Sequence replacements in a minibinder against a tautomerase enzyme

The target is a tautomerase enzyme: MPLVQVSLRRGKPAAYHQAIFDGVYRAMRETFNAPEDDRFMTLTEHDASTFSVSPTYFGIARSDDVVIIQITANNTRNREQKQALYRRIVELLGEEPGIRPEDVFINLVEVLPENWSFGNGLAQYAQ

The starting binder is an 88-residue minibinder: SGHHRRMRRIKAVFRELRALKGEMESDDEELENIKSEMLQEVEFAIYVYWKNLGAADATRAQVELDFEAELRRILAKYQAKLAAALAQ

Co-folded model of the target and the binder:
């Protein structure tokens, strides 16, 4: 069950944002076997004063179009699945909306299944 | 009641799945991958259970029976996978 939080600079149209959501959703479907209706995503646009990203860290040349994608998911996937997820996100976002690989920043946060409440104040995975 | 007995059986299968998970806690990459696969199937089974439970009260008993059956299938599958991995 992933929660996706996207941060990028202001100035892109709604279709650009939708392409990011759709690409990440598809990547999670293919590599994490996420259920079809498992879509929980938010996006925050930032002005320059609230967005500070290294243009060179690890020798990767980033532009102002860098997108930060934080994914919170259960701690049930292995290394191979995680590496596939990162590659697939980059591939899909490169196709639409056309983001360079150097501008896709991904952080995966793993949590225990009991750390989720999907609604009604219940922990649905705590069985 | 029928509901309480079904839920008791479901909880018993979860206890067995937790024990099997513990048998796969290892530095061995093969065992960790088998554990990951099992946990993902259990995760999906729980998702299906809640989705079906919300669909109609009239099918509650069948939803519970289906959930138990799926958990037992997962348990048997991964008991066999672990046994095969340990035999190599």
């Amino acid at each position: 069950m992933p929660l996706v939080q996207v941060s990028l600079r202001r100035g892109k149209p709604a279709a650009y944002h939708q392409a990011i959501f759709d690409g990440v959703y598809r990547a999670m479907r293919e590599t994490f076997n996420a259920p079809e209706d498992d879509r929980f995503m938010t996006l925050t646009e930032h002005d320059a004063s609230t967005f500070s990203v290294s243009p060179t860290y690890f020798g990767i040349a980033r532009s102002d179009d860098v997108v930060i994608i934080q994914i919170t998911a259960n701690n049930t996937r292995n290394r191979e699945q995680k590496q596939a997820l990162y590659r697939r996100i980059v591939e899909l976002l490169g196709e639409e909306p056309g983001i360079r690989p150097e501008d896709v920043f991904i952080n995966l946060v793993e949590v225990l299944p009991e750390n989720w409440s999907f609604g009604n104040g219940l922990a649905q995975y705590a069985q | 009641s029928g509901h309480h007995r079904r839920m008791r059986r479901i909880k018993a299968v979860f206890r067995e799945l937790r024990a099997l998970k513990g048998e796969m806690e290892s530095d061995d990459e093969e065992l960790e991958n088998i554990k990951s696969e099992m946990l993902q199937e259990v995760e999906f089974a729980i998702y299906v259970y809640w989705k079906n439970l919300g669909a109609a009260d009239a099918t509650r008993a069948q939803v519970e029976l289906d959930f138990e059956a799926e958990l037992r299938r997962i348990l048997a599958k991964y008991q066999a996978k672990l046994a095969a991995a340990l035999a190599q």

The structures and binding effects described here may be plausible, but all are predictions and none is a measurement.

The first step is S36N+L39H+F44V, in the binder's second helix. Ser36 grazes target Thr76, Arg77 and Asn78, Leu39 rests against target Thr76, and Phe44 lies on target Pro35. Computed binding goes down sharply. The binder can no longer be placed reliably, perhaps because two hydrophobic contacts change at once.

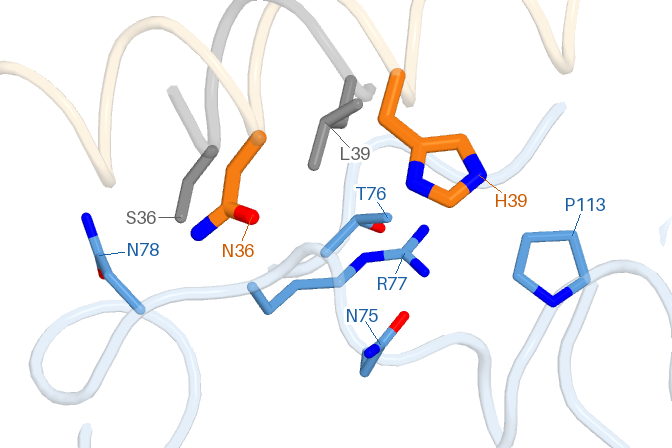
S36N+L39H near target residues Asn75 to Asn78, with old side chains in gray, new ones in orange and target residues in blue. Throughout, dashed lines are the polar contacts of just the one model drawn; the text counts only contacts that most of the models share.

Next, again from the starting design, L86R replaces a third-helix leucine with no lasting target contact. Computed binding stays about level. The arginine finds no partner either, and it is not kept.

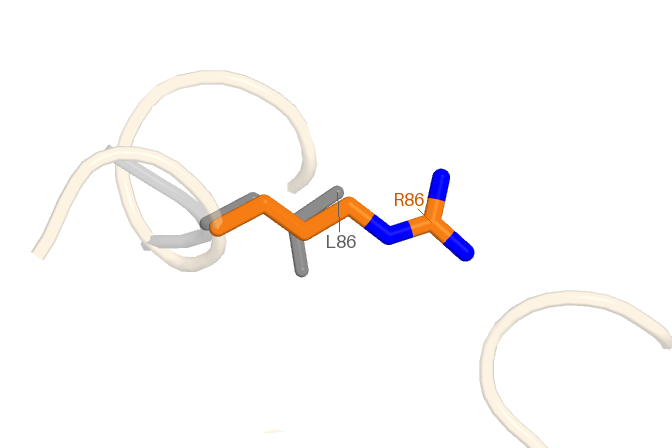
L86R, with no target residue close enough to draw.

In R18T+Q40E, binder Arg18 only brushes target Gln127, whereas binder Gln40 lies against target Thr76 and Arg77 and hydrogen bonds to the Thr76 backbone and Gln81. Computed binding goes far down, leaving no dependable model of the complex. Glutamate cannot donate hydrogen bonds as glutamine does, which may matter here, although Thr18 could also contribute.

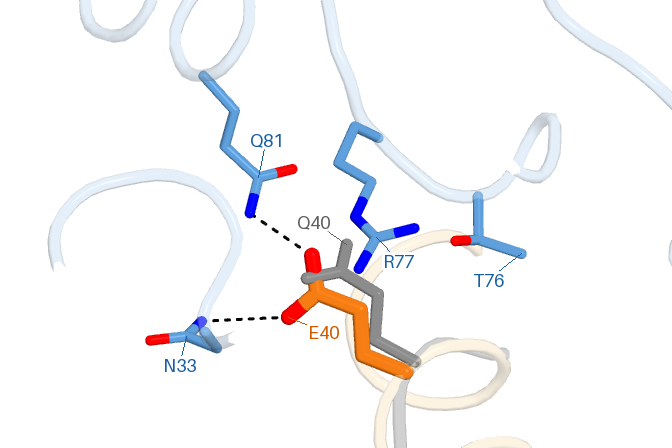
Q40E with target Asn33, Thr76, Arg77 and Gln81.

F14D+L39V+F44Y changes three hydrophobic binder residues, which touch target Gln127, Thr76 and Pro35 respectively. This time computed binding goes down. Val39 and Tyr44 keep their partners, and binder Ser36 gains a hydrogen bond to the target's Thr76 backbone. However, Asp14 and binder Ile46 lose Gln127, and binder Glu43 loses its bond to the target's Met1 backbone. Looser packing around Gln127 is one possible cause.

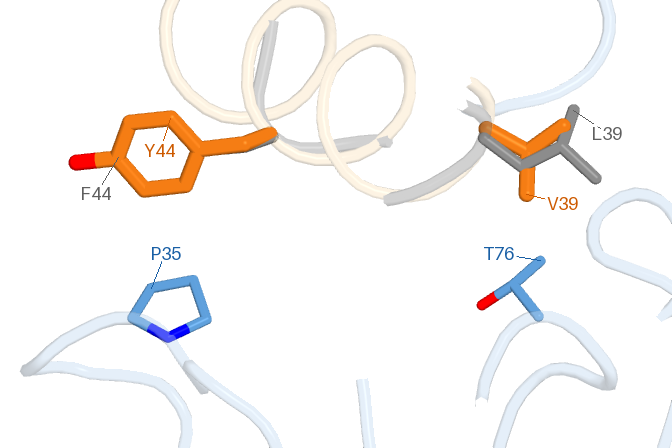
F44Y+L39V with target Pro35 and Thr76.

The next step is F14Y+E43Q+I46R. Binder Phe14 touches target Gln127, and binder Ile46 touches both Gln127 and Tyr125. Binder Glu43 forms a salt bridge with target Arg77, hydrogen bonds to Asn74, Thr76 and the Met1 backbone, and sits against Tyr125. Down goes computed binding, by a wide margin, and the binder's position becomes uncertain. Removing the salt bridge while adding a positive charge nearby could explain this, but the replacements cannot be separated.

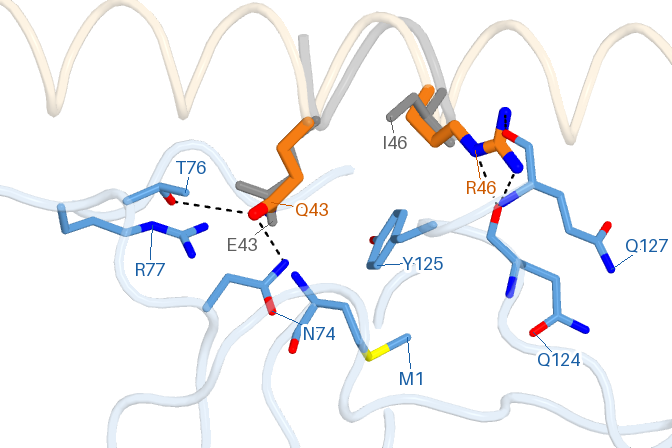
E43Q+I46R with target residues including Asn74, Arg77, Tyr125 and Gln127.

L39R+E43H+W50V alters the same glutamate, the leucine on target Thr76, and binder Trp50, which covers target Leu122 and Gln124 and hydrogen bonds to the Gln124 backbone. Computed binding goes down steeply, with no trustworthy docking. Plausibly the binder cannot afford to give up its negative charge and its broad ring together.

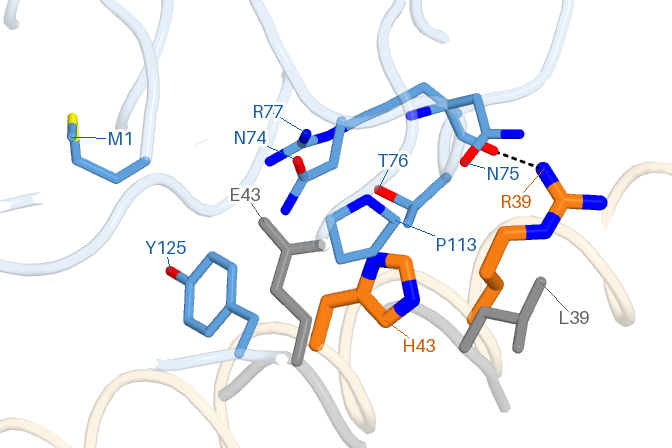
E43H+L39R with target residues including Asn74, Thr76 and Arg77.

F67H replaces a third-helix phenylalanine that has no regular contact with the target. Computed binding goes up, making this the best design so far. His67 shows no regular contact in this model either, so the contacts do not explain the gain.

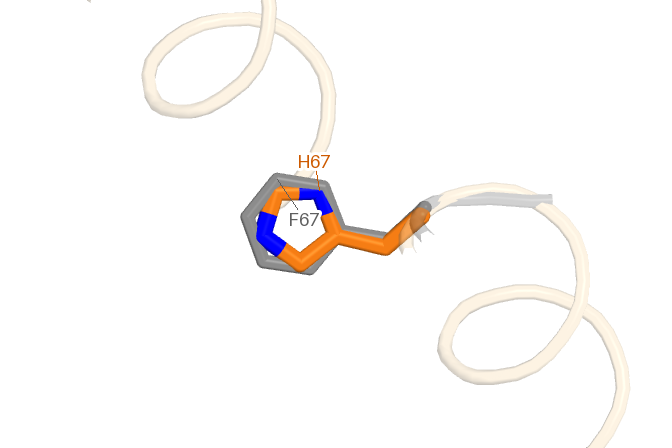
F67H, with no target residue within drawing range.

With His67 in place, Y49F removes the hydroxyl from a second-helix tyrosine that makes no stable target contact. There is little change in computed binding. Phe49 also stays clear of the target, suggesting that the hydroxyl is dispensable, and the design keeps Tyr49.

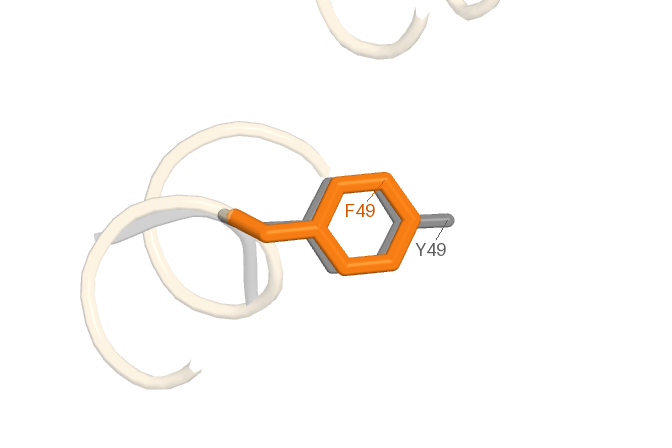
Y49F, with no target residue near enough to show.

F14L+G22F+V63I involves the first and third helices, where of these three binder residues only Phe14 touches the target, at Gln127. Computed binding goes up, and all three replacements join the best design so far. Leu14 keeps that contact, while Phe22 and Ile63 make none. They might stabilize the helical bundle, but the contacts reveal no clear cause.

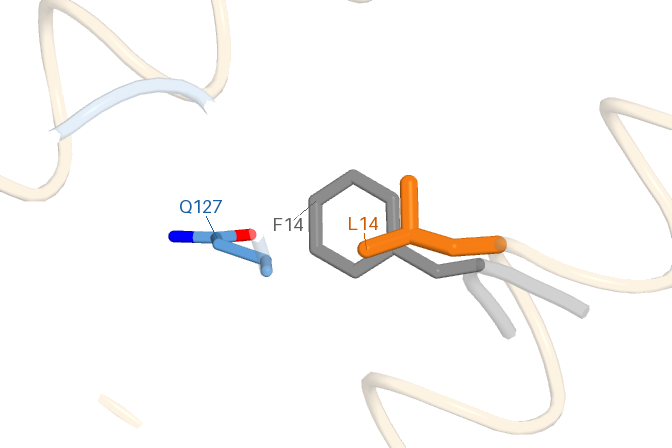
F14L with target Gln127.

S36Q+W50Y+H67Y follows. Binder Ser36 skims the target's Thr76 to Asn78 loop, Trp50 covers target Leu122 and Gln124, and His67 by now touches and hydrogen bonds to target Gln127. Computed binding goes down heavily, and no reliable complex emerges. Disturbing two contacts with the target's C-terminal stretch may be responsible, though Gln36 cannot be excluded.

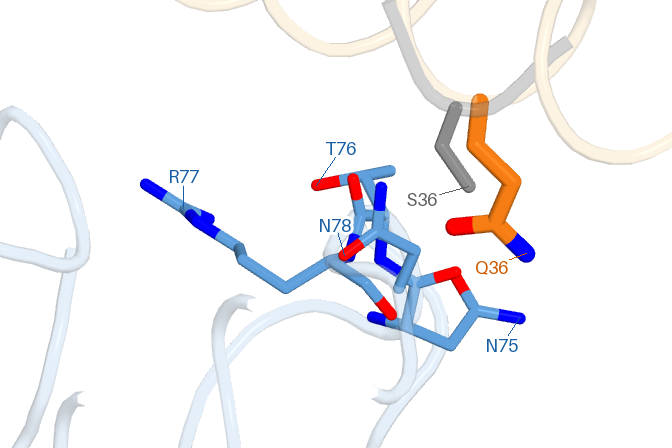
S36Q with target Asn75, Thr76, Arg77 and Asn78.

R18V+I46V shortens binder Arg18, at the fringe of target Gln127, and binder Ile46, which lies on target Tyr125 and Gln127. The pair sends computed binding down. Val18 loses touch with the target, while Val46 keeps both partners but, being one carbon smaller, may fit less snugly.

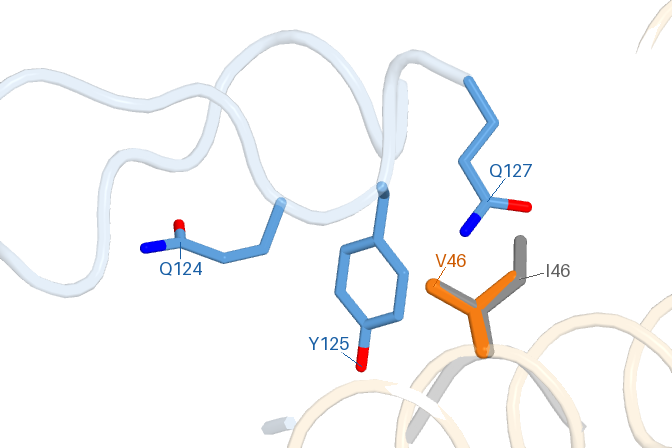
I46V with target Gln124, Tyr125 and Gln127.

I46T+Y49R changes that isoleucine along with binder Tyr49, which now brushes target Gln127. Computed binding goes down. Arg49 gains a hydrogen bond to Gln127, but Thr46 reaches only Tyr125, and binder Leu14 also loses Gln127. The new bond apparently does not make up for the lost packing.

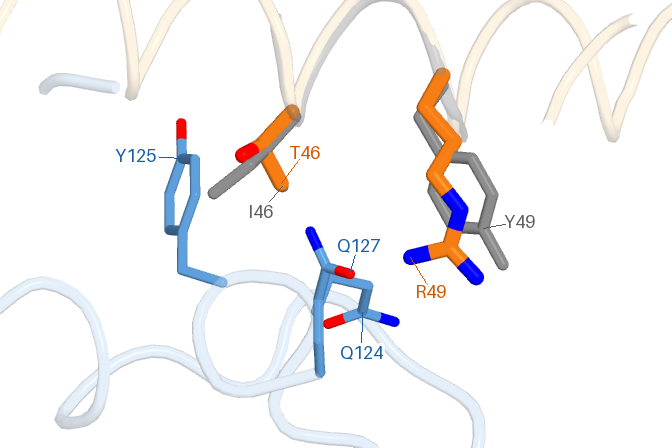
I46T+Y49R with target Gln124, Tyr125 and Gln127.

In K11R+L39Y+I46L, binder Lys11 lightly touches target Gln127, Leu39 sits on target Thr76, and Ile46 lies on target Tyr125 and Gln127. For this combination computed binding goes a long way down. Each new residue keeps the same partners, so the contacts do not account for the loss. A poorer fit of the bulky Tyr39 or the differently branched Leu46 is possible.

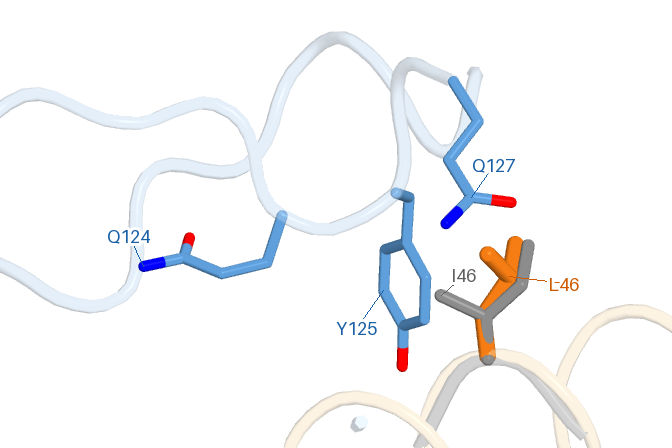
I46L with target Gln124, Tyr125 and Gln127.

S36Y+Y49F replaces two binder residues with only glancing contacts, Ser36 at target Thr76, Arg77 and Asn78, and Tyr49 at target Gln127. Computed binding goes up, and both are carried into the best design so far. Tyr36 lies against all three loop residues, while Phe49 remains marginal. Since Y49F alone made little difference earlier, the likely source is the tyrosine ring covering surface that serine scarcely reached.

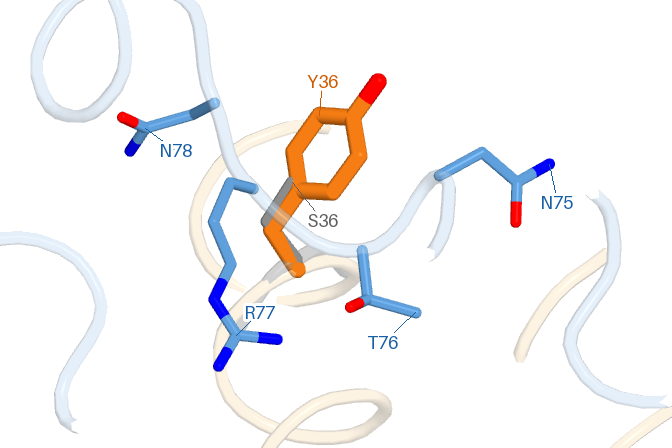
S36Y with target Asn75, Thr76, Arg77 and Asn78.

E29Q+W50F neutralizes binder Glu29, which sits near the similarly charged target Glu80, and shrinks the ring of binder Trp50 on target Leu122 and Gln124. Computed binding goes down markedly. Gln29 has no lasting contact, and Phe50 touches only Gln124, without the backbone hydrogen bond. Binder His67 also stops resting against target Gln127. These losses seem to outweigh any relief of repulsion.

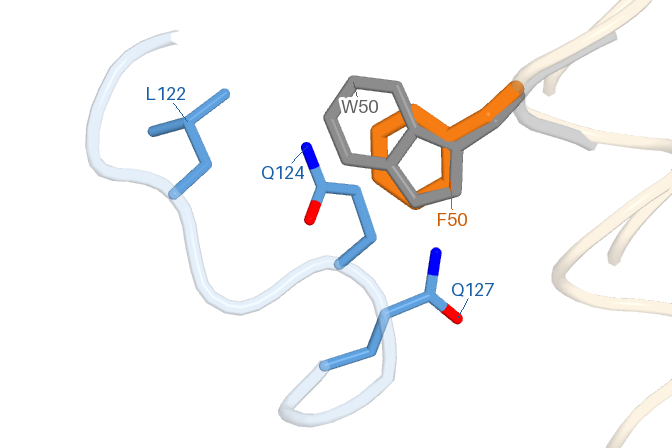
W50F with target Leu122, Gln124 and Gln127.

W50H changes only the tryptophan that spans target Leu122 and Gln124. On its own, it takes computed binding down. His50 keeps the contact with Gln124 and the bond to its backbone, but misses Leu122. Together with the phenylalanine result, this suggests that tryptophan suits the site by offering both a hydrogen bond donor and a ring system large enough to reach the leucine.

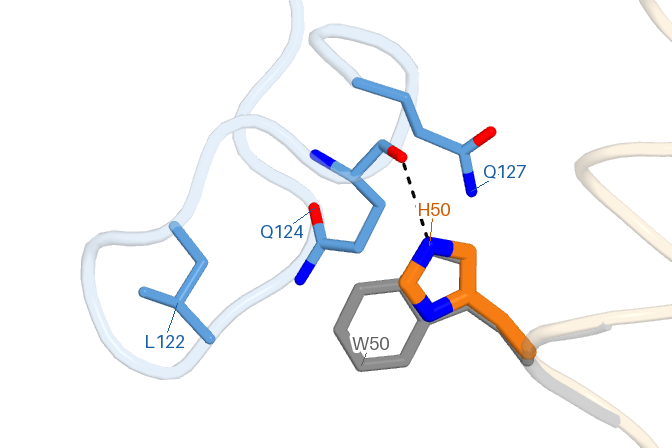
W50H with target Leu122, Gln124 and Gln127.

The best design overall carries F14L+G22F+S36Y+Y49F+V63I+F67H. Its computed binding is far above that of the starting design, and its interface is predicted with confidence.

Its sequence is: SGHHRRMRRIKAVLRELRALKFEMESDDEELENIKYEMLQEVEFAIYVFWKNLGAADATRAQIELDHEAELRRILAKYQAKLAAALAQ

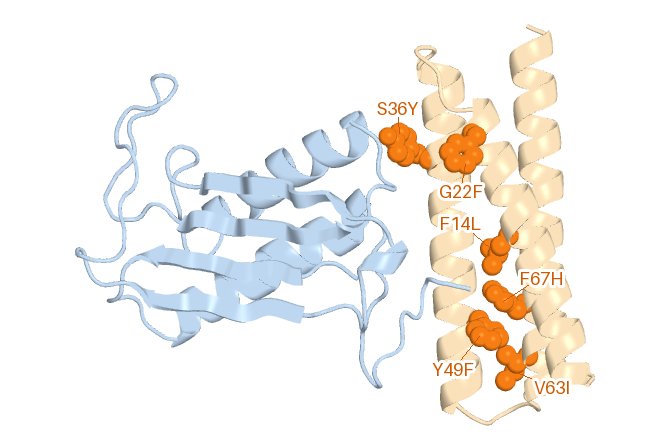
The whole final complex, with the target in pale blue, the binder in pale orange and side chains that differ from the start as orange spheres.

The predictions favor a binder whose second helix spans the target's Asn74 to Gln81 region and its C-terminal stretch. At the first site, they favor an aromatic Tyr36 over the loop and a hydrophobic Leu39 on target Thr76. Binder Gln40 supplies hydrogen bonds to target Thr76 and Gln81, and binder Glu43 supplies the negative charge for target Arg77. Positions 39, 40 and 43 were only changed in combinations, so their individual importance is inferred. Binder Asn33, bonded to target Asn78, and binder Tyr47, on target Pro35 and Asp37, also take part but were never varied.

At the C-terminal stretch, the predictions favor Trp50 across target Leu122 and Gln124, a branched hydrophobic Ile46 on target Tyr125 and Gln127, and Leu14 and a hydrogen-bonding His67 beside Gln127. They argue most directly against a smaller side chain at binder position 50. More tentatively, they argue against removing the charge at 43, adding one at 14 or 40, or replacing Leu39 or Ile46, even with similar residues.